# Substitutions in a minibinder against threonyl-tRNA synthetase

The target is threonyl-tRNA synthetase (TARS, thrS) from Nitrososphaerota.

Target sequence: MIYALLEKFAKQIKNGERPQFPLWLAPAQVRLIPLKDDFLEFTSKLANKLTEQNIRVDIDDRNDTINKRIRDAEKEWISYVLVIGEKEVNSPSLSVRDRATGDVRQLPLEDFVKEIKDATNGKPVSKLNSAILLSQRPQIMV

Starting binder sequence: SFDFRREARKVESMDDFLLKLMKLLEIYRKGSPEERREYRDEFRNGLKGKPDTYLVFFDIVMEQQ

This is the structural model for those sequences.
């Protein structure tokens, strides 16, 4: 099963296509990116809510530009990227960057959770295997 | 010959990781149990300091081998 999936991914890569993790298999399903340290408390609370719903979520709290953090998430095939700015902190609506469609959508947390639950229905549930804050993970240094 | 640690250290994206992992698995399948352990350990060692998504997925894949 896993080897057939790897062959599919490799073929897609060689054809210039964008592979997608099946959502249940993705090491991290959701990455939250706070625009400023001021939003980190809100972001951490949002991550806890998602984790309580058995969603694998992490936070890119690194001191890098927003564009670099988004690009890094794309390079890691992160399924959903949520940028947390002033609007998101003051609103029930989330801005969800969706790797599968290439779109950015606005939707409430409840609807976002339902979407993930529906997409992973009947699949194994697992926990995030890494520190939730990217700044606390081993550095990507050379 | 294929230097597992060095190739893993060159990984810059999941795309690159996937292609290198496929090459690893081609060699891995033909190895003795001792060689398989060495290949796995060397590639995994090369991923240290890379985004954790690579290590997590590597471990998932290798557990099924």
């Amino acid at each position: 099963m896993i080897y057939a999936l790897l062959e599919k991914f490799a073929k897609q890569i060689k054809n210039g296509e964008r592979p997608q993790f099946p959502l249940w298999l993705a090491p991290a399903q959701v990455r939250l990116i706070p625009l400023k340290d001021d939003f980190l408390e809100f972001t951490s609370k949002l991550a806890n809510k998602l984790t309580e719903q058995n969603i694998r979520v992490d936070i890119d709290d690194r001191n890098d530009t927003i564009n670099k953090r988004i690009r890094d998430a794309e390079k890691e095939w992160i399924s959903y990227v949520l940028v947390i700015g002033e609007k998101e902190v003051n609103s029930p609506s989330l801005s969800v960057r969706d790797r599968a469609t290439g779109d950015v959508r606005q939707l409430p947390l409840e609807d976002f959770v339902k979407e993930i639950k529906d997409a992973t229905n009947g699949k194994p549930v697992s926990k995030l295997n890494s520190a939730i804050l990217l700044s606390q993970r081993p550095q990507i240094m050379v | 010959s294929f230097d597992f640690r060095r190739e893993a250290r060159k990984v810059e994206s999941m795309d690159d990781f996937l292609l290198k992992l496929m090459k690893l698995l081609e060699i891995y399948r033909k190895g003795s149990p001792e060689e398989r352990r060495e290949y796995r350990d060397e590639f995994r060692n090369g991923l240290k300091g890379k985004p954790d998504t690579y290590l997590v997925f590597f471990d998932i894949v290798m557990e099924q081998q």

Every structure and outcome described here is a computer model's prediction, and none was measured at the bench.

1. The binder substitutions P51→W, T53→Q and F57→V together made predicted binding much weaker. F57 had rested against target I2, L6, F21 and L25, whereas the smaller valine reached only target F21 and P27. W51 still touched target E76, but Q53 lacked the threonine's hydrogen bond to it, and binder D52 lost its salt bridge to target R137. Any of these losses could have contributed, and the starting sequence remained the best design so far.

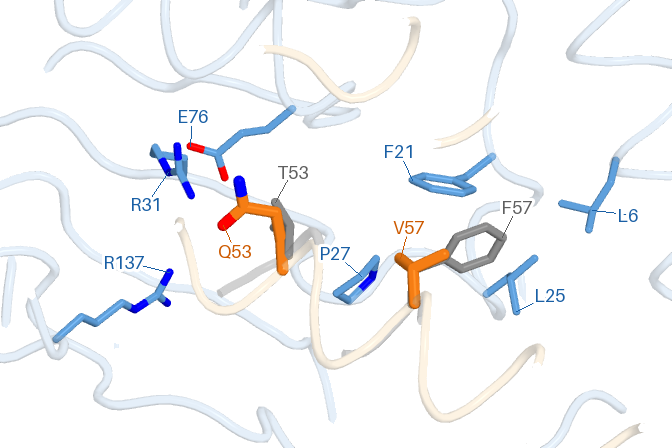
Binder T53→Q and F57→V near target L6, F21, L25, P27, E76 and R137, with old side chains in gray, new ones in orange and target residues in blue. Here and below, any dashes link polar atoms that lie close in one sampled model; some don't hold up in repeat predictions, and the text doesn't count them.

2. With K50→F, D52→T and F57→I, the binder came out behind in the prediction. F50 lay more fully against target I140 than the lysine had. However, D52 had formed a hydrogen bond with target S130 and a salt bridge with target R137, and the uncharged threonine merely leaned on S130. I57 gave up target I2, L6 and L25, touching only F21 and P27. The losses apparently outweighed the added packing.

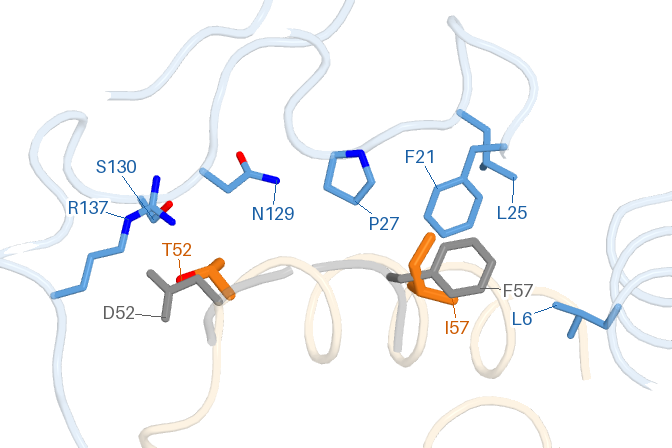
Binder F57→I and D52→T with target L6, F21, L25, P27, S130 and R137.

3. L25→T, in the binder's second helix, left it far less likely to bind, by the model. The leucine had packed against target Y3, which the threonine only grazed. Threonine is shorter, more polar and less favorable in a helix, so both poorer coverage of the aromatic ring and a less stable helix are plausible causes.

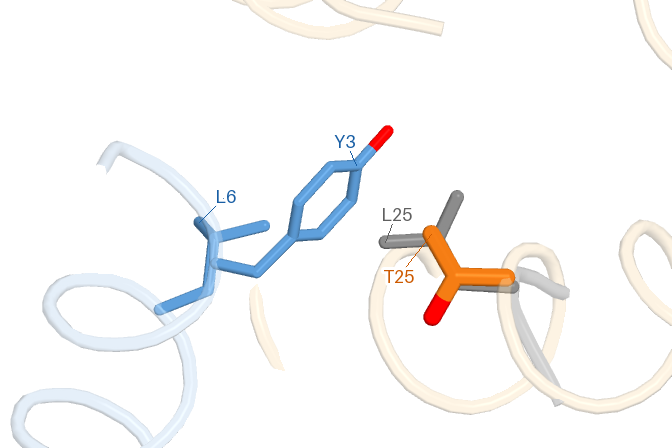
Binder L25→T beside target Y3 and L6.

4. Predicted binding fell sharply with D15→E. Like the aspartate, the glutamate touched target I13 and hydrogen-bonded to target W77, and it also packed against W77. Elsewhere, binder S13, L19 and M22 lost contact with target K75, K14 and Y3, respectively, while binder Q65 gained packing and a hydrogen bond with Y3. The longer side chain may have nudged the second helix out of its seat, even though the charge was unchanged.

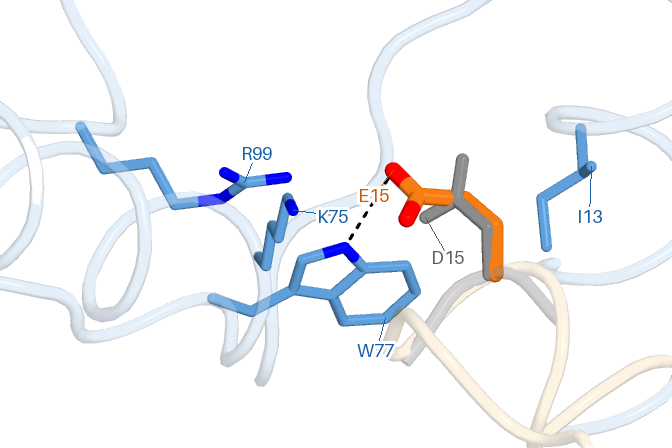
Binder D15→E among target I13, K75, W77 and R99.

5. Combining S13→N, M14→P and D15→E put the binder far behind in the prediction. The model could not place it on the target with confidence, so the new contacts were unknown. Originally, binder S13 had touched target K75, and binder M14 had nestled among target F21, E76 and W77 while forming a backbone hydrogen bond with K75. Proline cannot donate such a bond, but D15→E had already been costly alone, so the drop could not be pinned on proline.

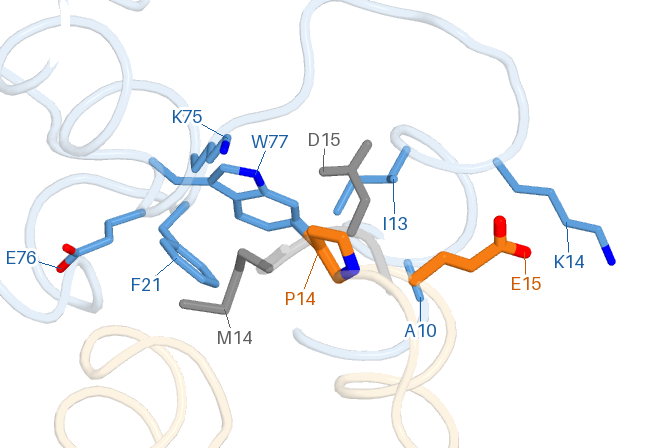
Binder M14→P and D15→E with target I13, F21, K75, E76 and W77.

6. V56→L left predicted binding about the same. Both side chains sat against target P27 and N129, although binder T53 lost its contact with P27. This spot in the binder's fourth helix seemed to have room for a slightly larger hydrophobic residue without rewarding it, and the valine stayed.

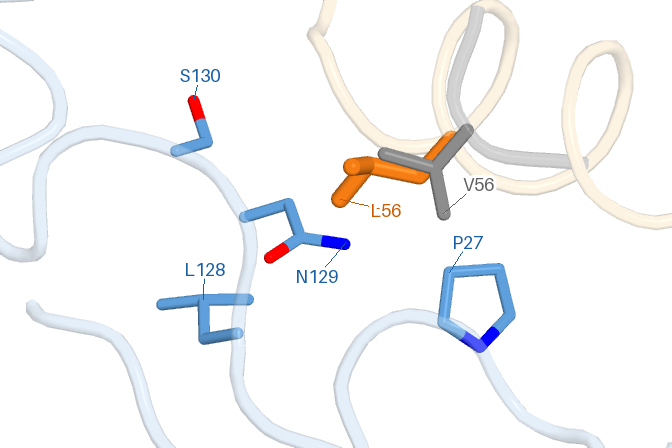
Binder V56→L next to target P27, L128, N129 and S130.

7. By the model, M14→K made the binder much less likely to bind. No reliable bound arrangement emerged. Lysine is long and flexible like methionine, but its charged tip is costly to shield from water. That probably suited the space between target F21 and W77 poorly, despite the acidic target E76 nearby.

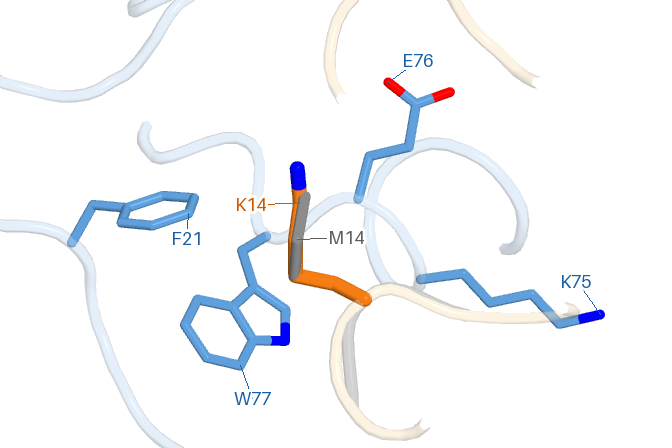
Binder M14→K with target F21, K75, E76 and W77.

8. L18→I made predicted binding stronger. The leucine, in the binder's second helix, had packed against target F9, I13 and W77, and the isoleucine kept these partners while adding target A10. The two residues are the same size but branch at different points, so the gain probably came from a closer fit to this hydrophobic surface. This became the best design so far, and I18 was carried forward.

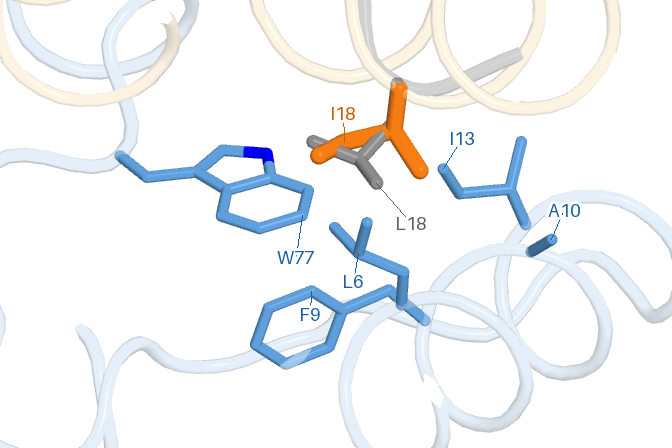
Binder L18→I against target L6, F9, A10, I13 and W77.

9. M14→I made predicted binding much weaker. The isoleucine kept the methionine's contacts with target F21, E76 and W77, along with the backbone hydrogen bond to target K75, so the local contacts did not explain the drop. Farther away, binder D52 lost its packing and salt bridge with target R137. One possibility is that this site depends on methionine's particular shape, and that a branched replacement altered how the binder settled.

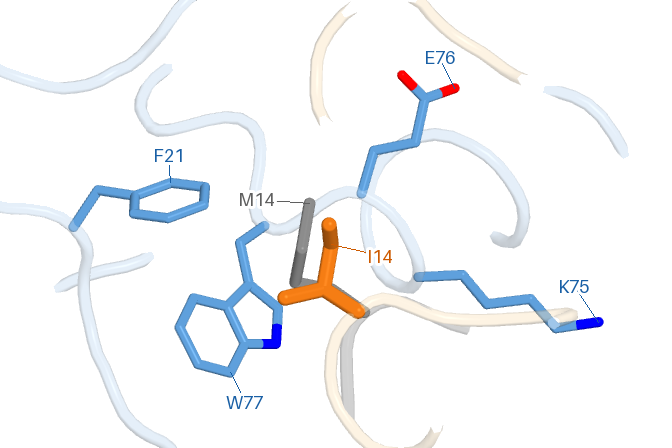
Binder M14→I among target F21, K75, E76 and W77.

10. The prediction hardly moved with G49→E. In the best design so far, this binder loop glycine only brushed target P138, Q139 and I140, and the glutamate was similarly loose against target I140, M141 and V142. The new charge found no evident partner at the target's tail, and the substitution was not kept.

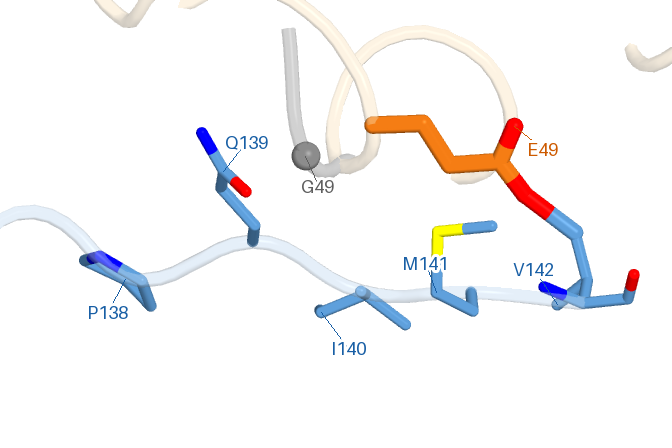
Binder G49→E near target P138, Q139, I140, M141 and V142.

11. A design carrying M14→Q, Y54→F and F57→Y came out far behind in the prediction. Q14 and Y57 retained their predecessors' contacts, while F54 lacked even the tyrosine's faint contact with target K75 and E76. The salt bridge from binder D52 to target R137 disappeared again. Both Q14 and Y57 brought polar groups to largely hydrophobic patches, which may have been costly, but their effects could not be separated.

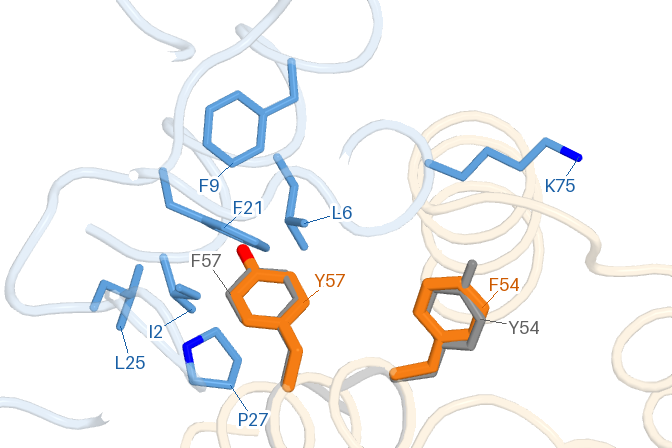
Binder F57→Y and Y54→F with target I2, L6, F21, L25 and K75.

12. I18→V, F57→M and Q64→N together came out roughly level in the prediction. V18 still reached target F9, A10, I13 and W77, and N64 still touched target I2. M57 kept target F21 and picked up P27 but left I2, L6 and L25. Meanwhile, binder I60 packed against target L25, perhaps compensating, and binder L21 lost target L6. An aromatic ring at position 57 was thus dispensable in this combination, though none of the substitutions was adopted.

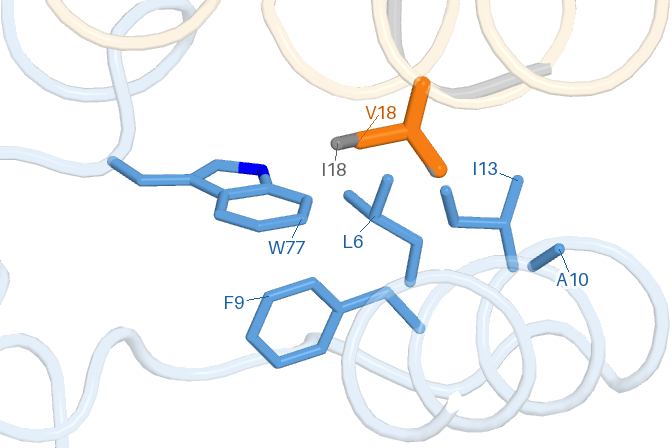
Binder I18→V beside target L6, F9, A10, I13 and W77.

13. With L24→F, P51→A and I60→F, the binder was more likely to bind, by the model. I60 had only skimmed target L25, whereas the larger phenylalanine packed against both target I2 and L25. A51 touched target E76 as the proline had, and neither residue at binder position 24 made lasting contact with the target. Binder V61 moved from target L6 to I2, binder F57 lost I2, and binder I18 lost target A10. Better hydrophobic filling by F60 is the most visible explanation, but it was not tested alone. All three substitutions were carried forward as the best design so far.

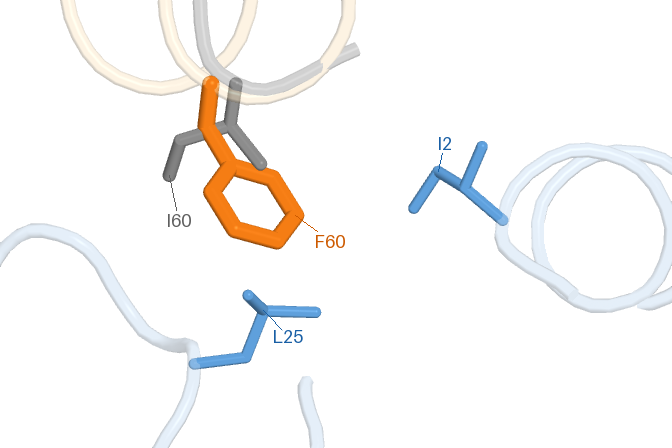
Binder I60→F with target I2 and L25.

14. Predicted binding was weaker with D15→Y, G49→H and F57→M. Y15 packed against target I13, P19 and W77 and hydrogen-bonded to target E74 and R99, but lacked the aspartate's hydrogen bond to W77. H49 lost the backbone hydrogen bond that the glycine made with target I140 in the best design so far. M57 traded target L6 and L25 for P27, and binder A51 lost target E76. The tyrosine's wider reach was not enough to offset the costs of this combination.

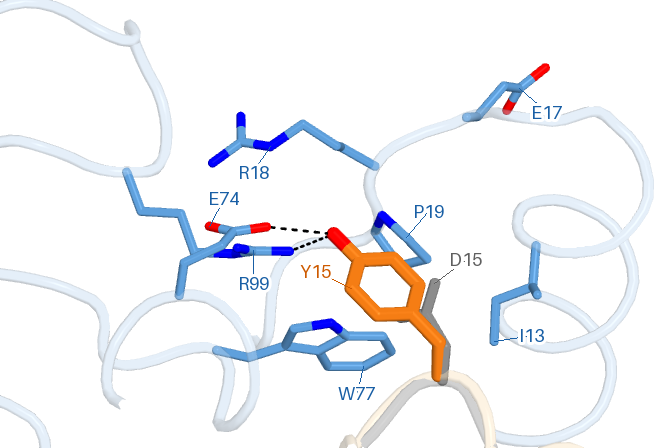
Binder D15→Y among target I13, P19, E74, W77 and R99.

15. L25→Y, R29→N and Q64→I put the binder behind in the prediction. Y25 packed against target Y3 and L6, where the leucine had by then only grazed L6. N29 lost the arginine's light touch on Y3, and I64 kept target I2. Elsewhere, binder F60 lost I2, binder V56 lost target N129, and binder G49 lost its backbone hydrogen bond to target I140. The added bulk may have improved one spot while loosening others.

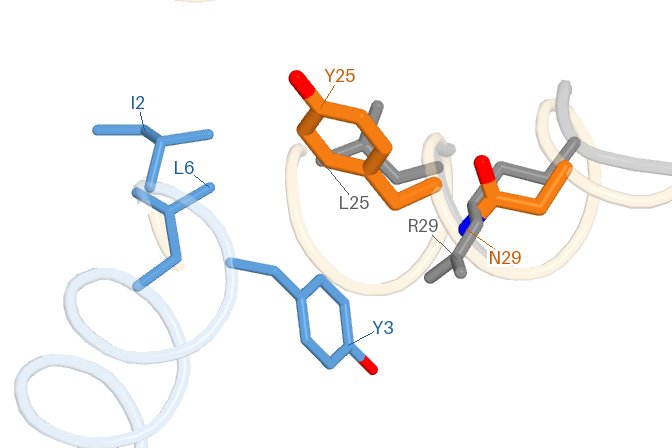
Binder L25→Y and R29→N near target I2, Y3 and L6.

16. K50→R made no real difference to predicted binding. The lysine had rested on target I140, while the arginine only brushed target P138, I140 and V142. This binder loop position appeared to depend little on close packing, and the lysine was retained.

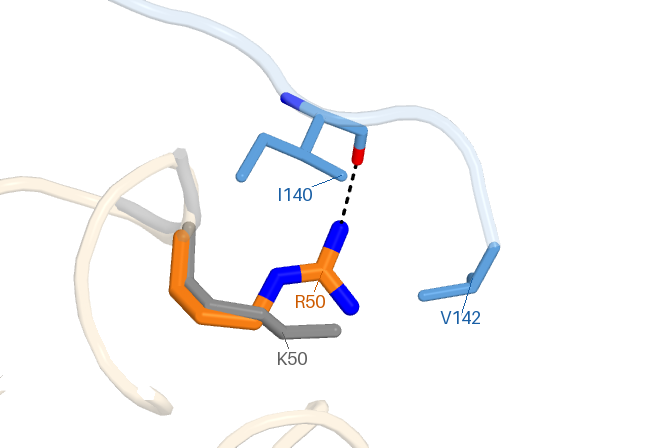
Binder K50→R beside target I140 and V142.

17. With M22→V, K50→L and A51→D, the binder was about as likely to bind as before, by the model. V22 kept target L6 and E7 and added A10, while L50 left target I140 and only skimmed P138. D51 traded contact with target E76 for a salt bridge to target R137, but binder D52 lost its packing on R137 and its hydrogen bond to target S130. Binder R29 and Y54 gained hydrogen bonds to target Y3 and E76, respectively, while binder E26 came close to the similarly charged target E7. Gains and losses seemed to cancel, and nothing was carried forward.

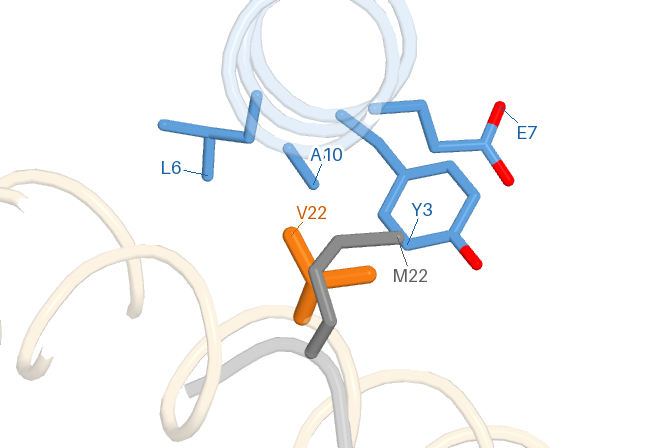
Binder M22→V with target Y3, L6, E7 and A10.

18. M14→P on its own made predicted binding much weaker. The proline still touched target F21, E76 and W77, but the backbone hydrogen bond to target K75 was gone, as expected for a residue without an amide hydrogen. The binder shifted, and its S13, G49 and A51 lost their contacts with target K75, I140 and E76, respectively. The missing bond may have contributed, but isoleucine and glutamine had kept it in designs that also fell far behind, suggesting that methionine's side chain mattered too.

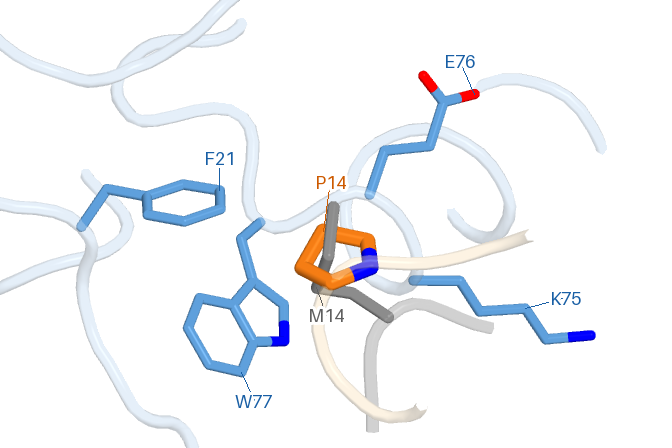
Binder M14→P among target F21, K75, E76 and W77.

The best design overall was design 13, which carried L18→I, L24→F, P51→A and I60→F. Its predicted binding was stronger than that of the starting sequence, and its interface was modelled with confidence.

Final binder sequence: SFDFRREARKVESMDDFILKLMKFLEIYRKGSPEERREYRDEFRNGLKGKADTYLVFFDFVMEQQ

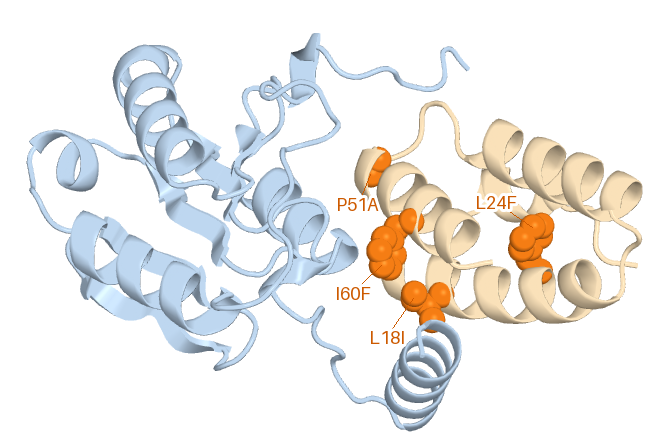
The whole final complex, with the target in pale blue, the binder in pale orange and the side chains that differ from the start as orange spheres.

Against this target, the predictions favored a closely fitted hydrophobic face on the binder's second and fourth helices. In the second helix, they favored methionine at binder position 14, against target F21, E76 and W77, and aspartate at 15, hydrogen-bonded to W77. Every design that replaced either fell behind, even with the conservative D15→E. Isoleucine suited binder position 18, against target F9, I13 and W77, with the unvaried binder L19 and L21 extending the packing along the target's first helix. Leucine was preferable to the small, polar threonine at binder position 25.

In the fourth helix, the predictions favored large nonpolar side chains over target I2, L6, F21 and L25, supplied by binder F57 and F60, although F60 was only tested alongside other substitutions. Methionine at 57 was tolerated in one combination, while designs with valine, isoleucine or tyrosine there fell behind. Binder D52, paired with target S130 and R137, and binder T53, hydrogen-bonded to target E76, also looked worth preserving, since the R137 salt bridge vanished in several of the weaker designs. Binder positions 49, 50 and 56 accepted some variation without gain. The predictions argued most clearly against charge, branching or proline at binder position 14, and against gaining local contacts at the expense of the fit elsewhere.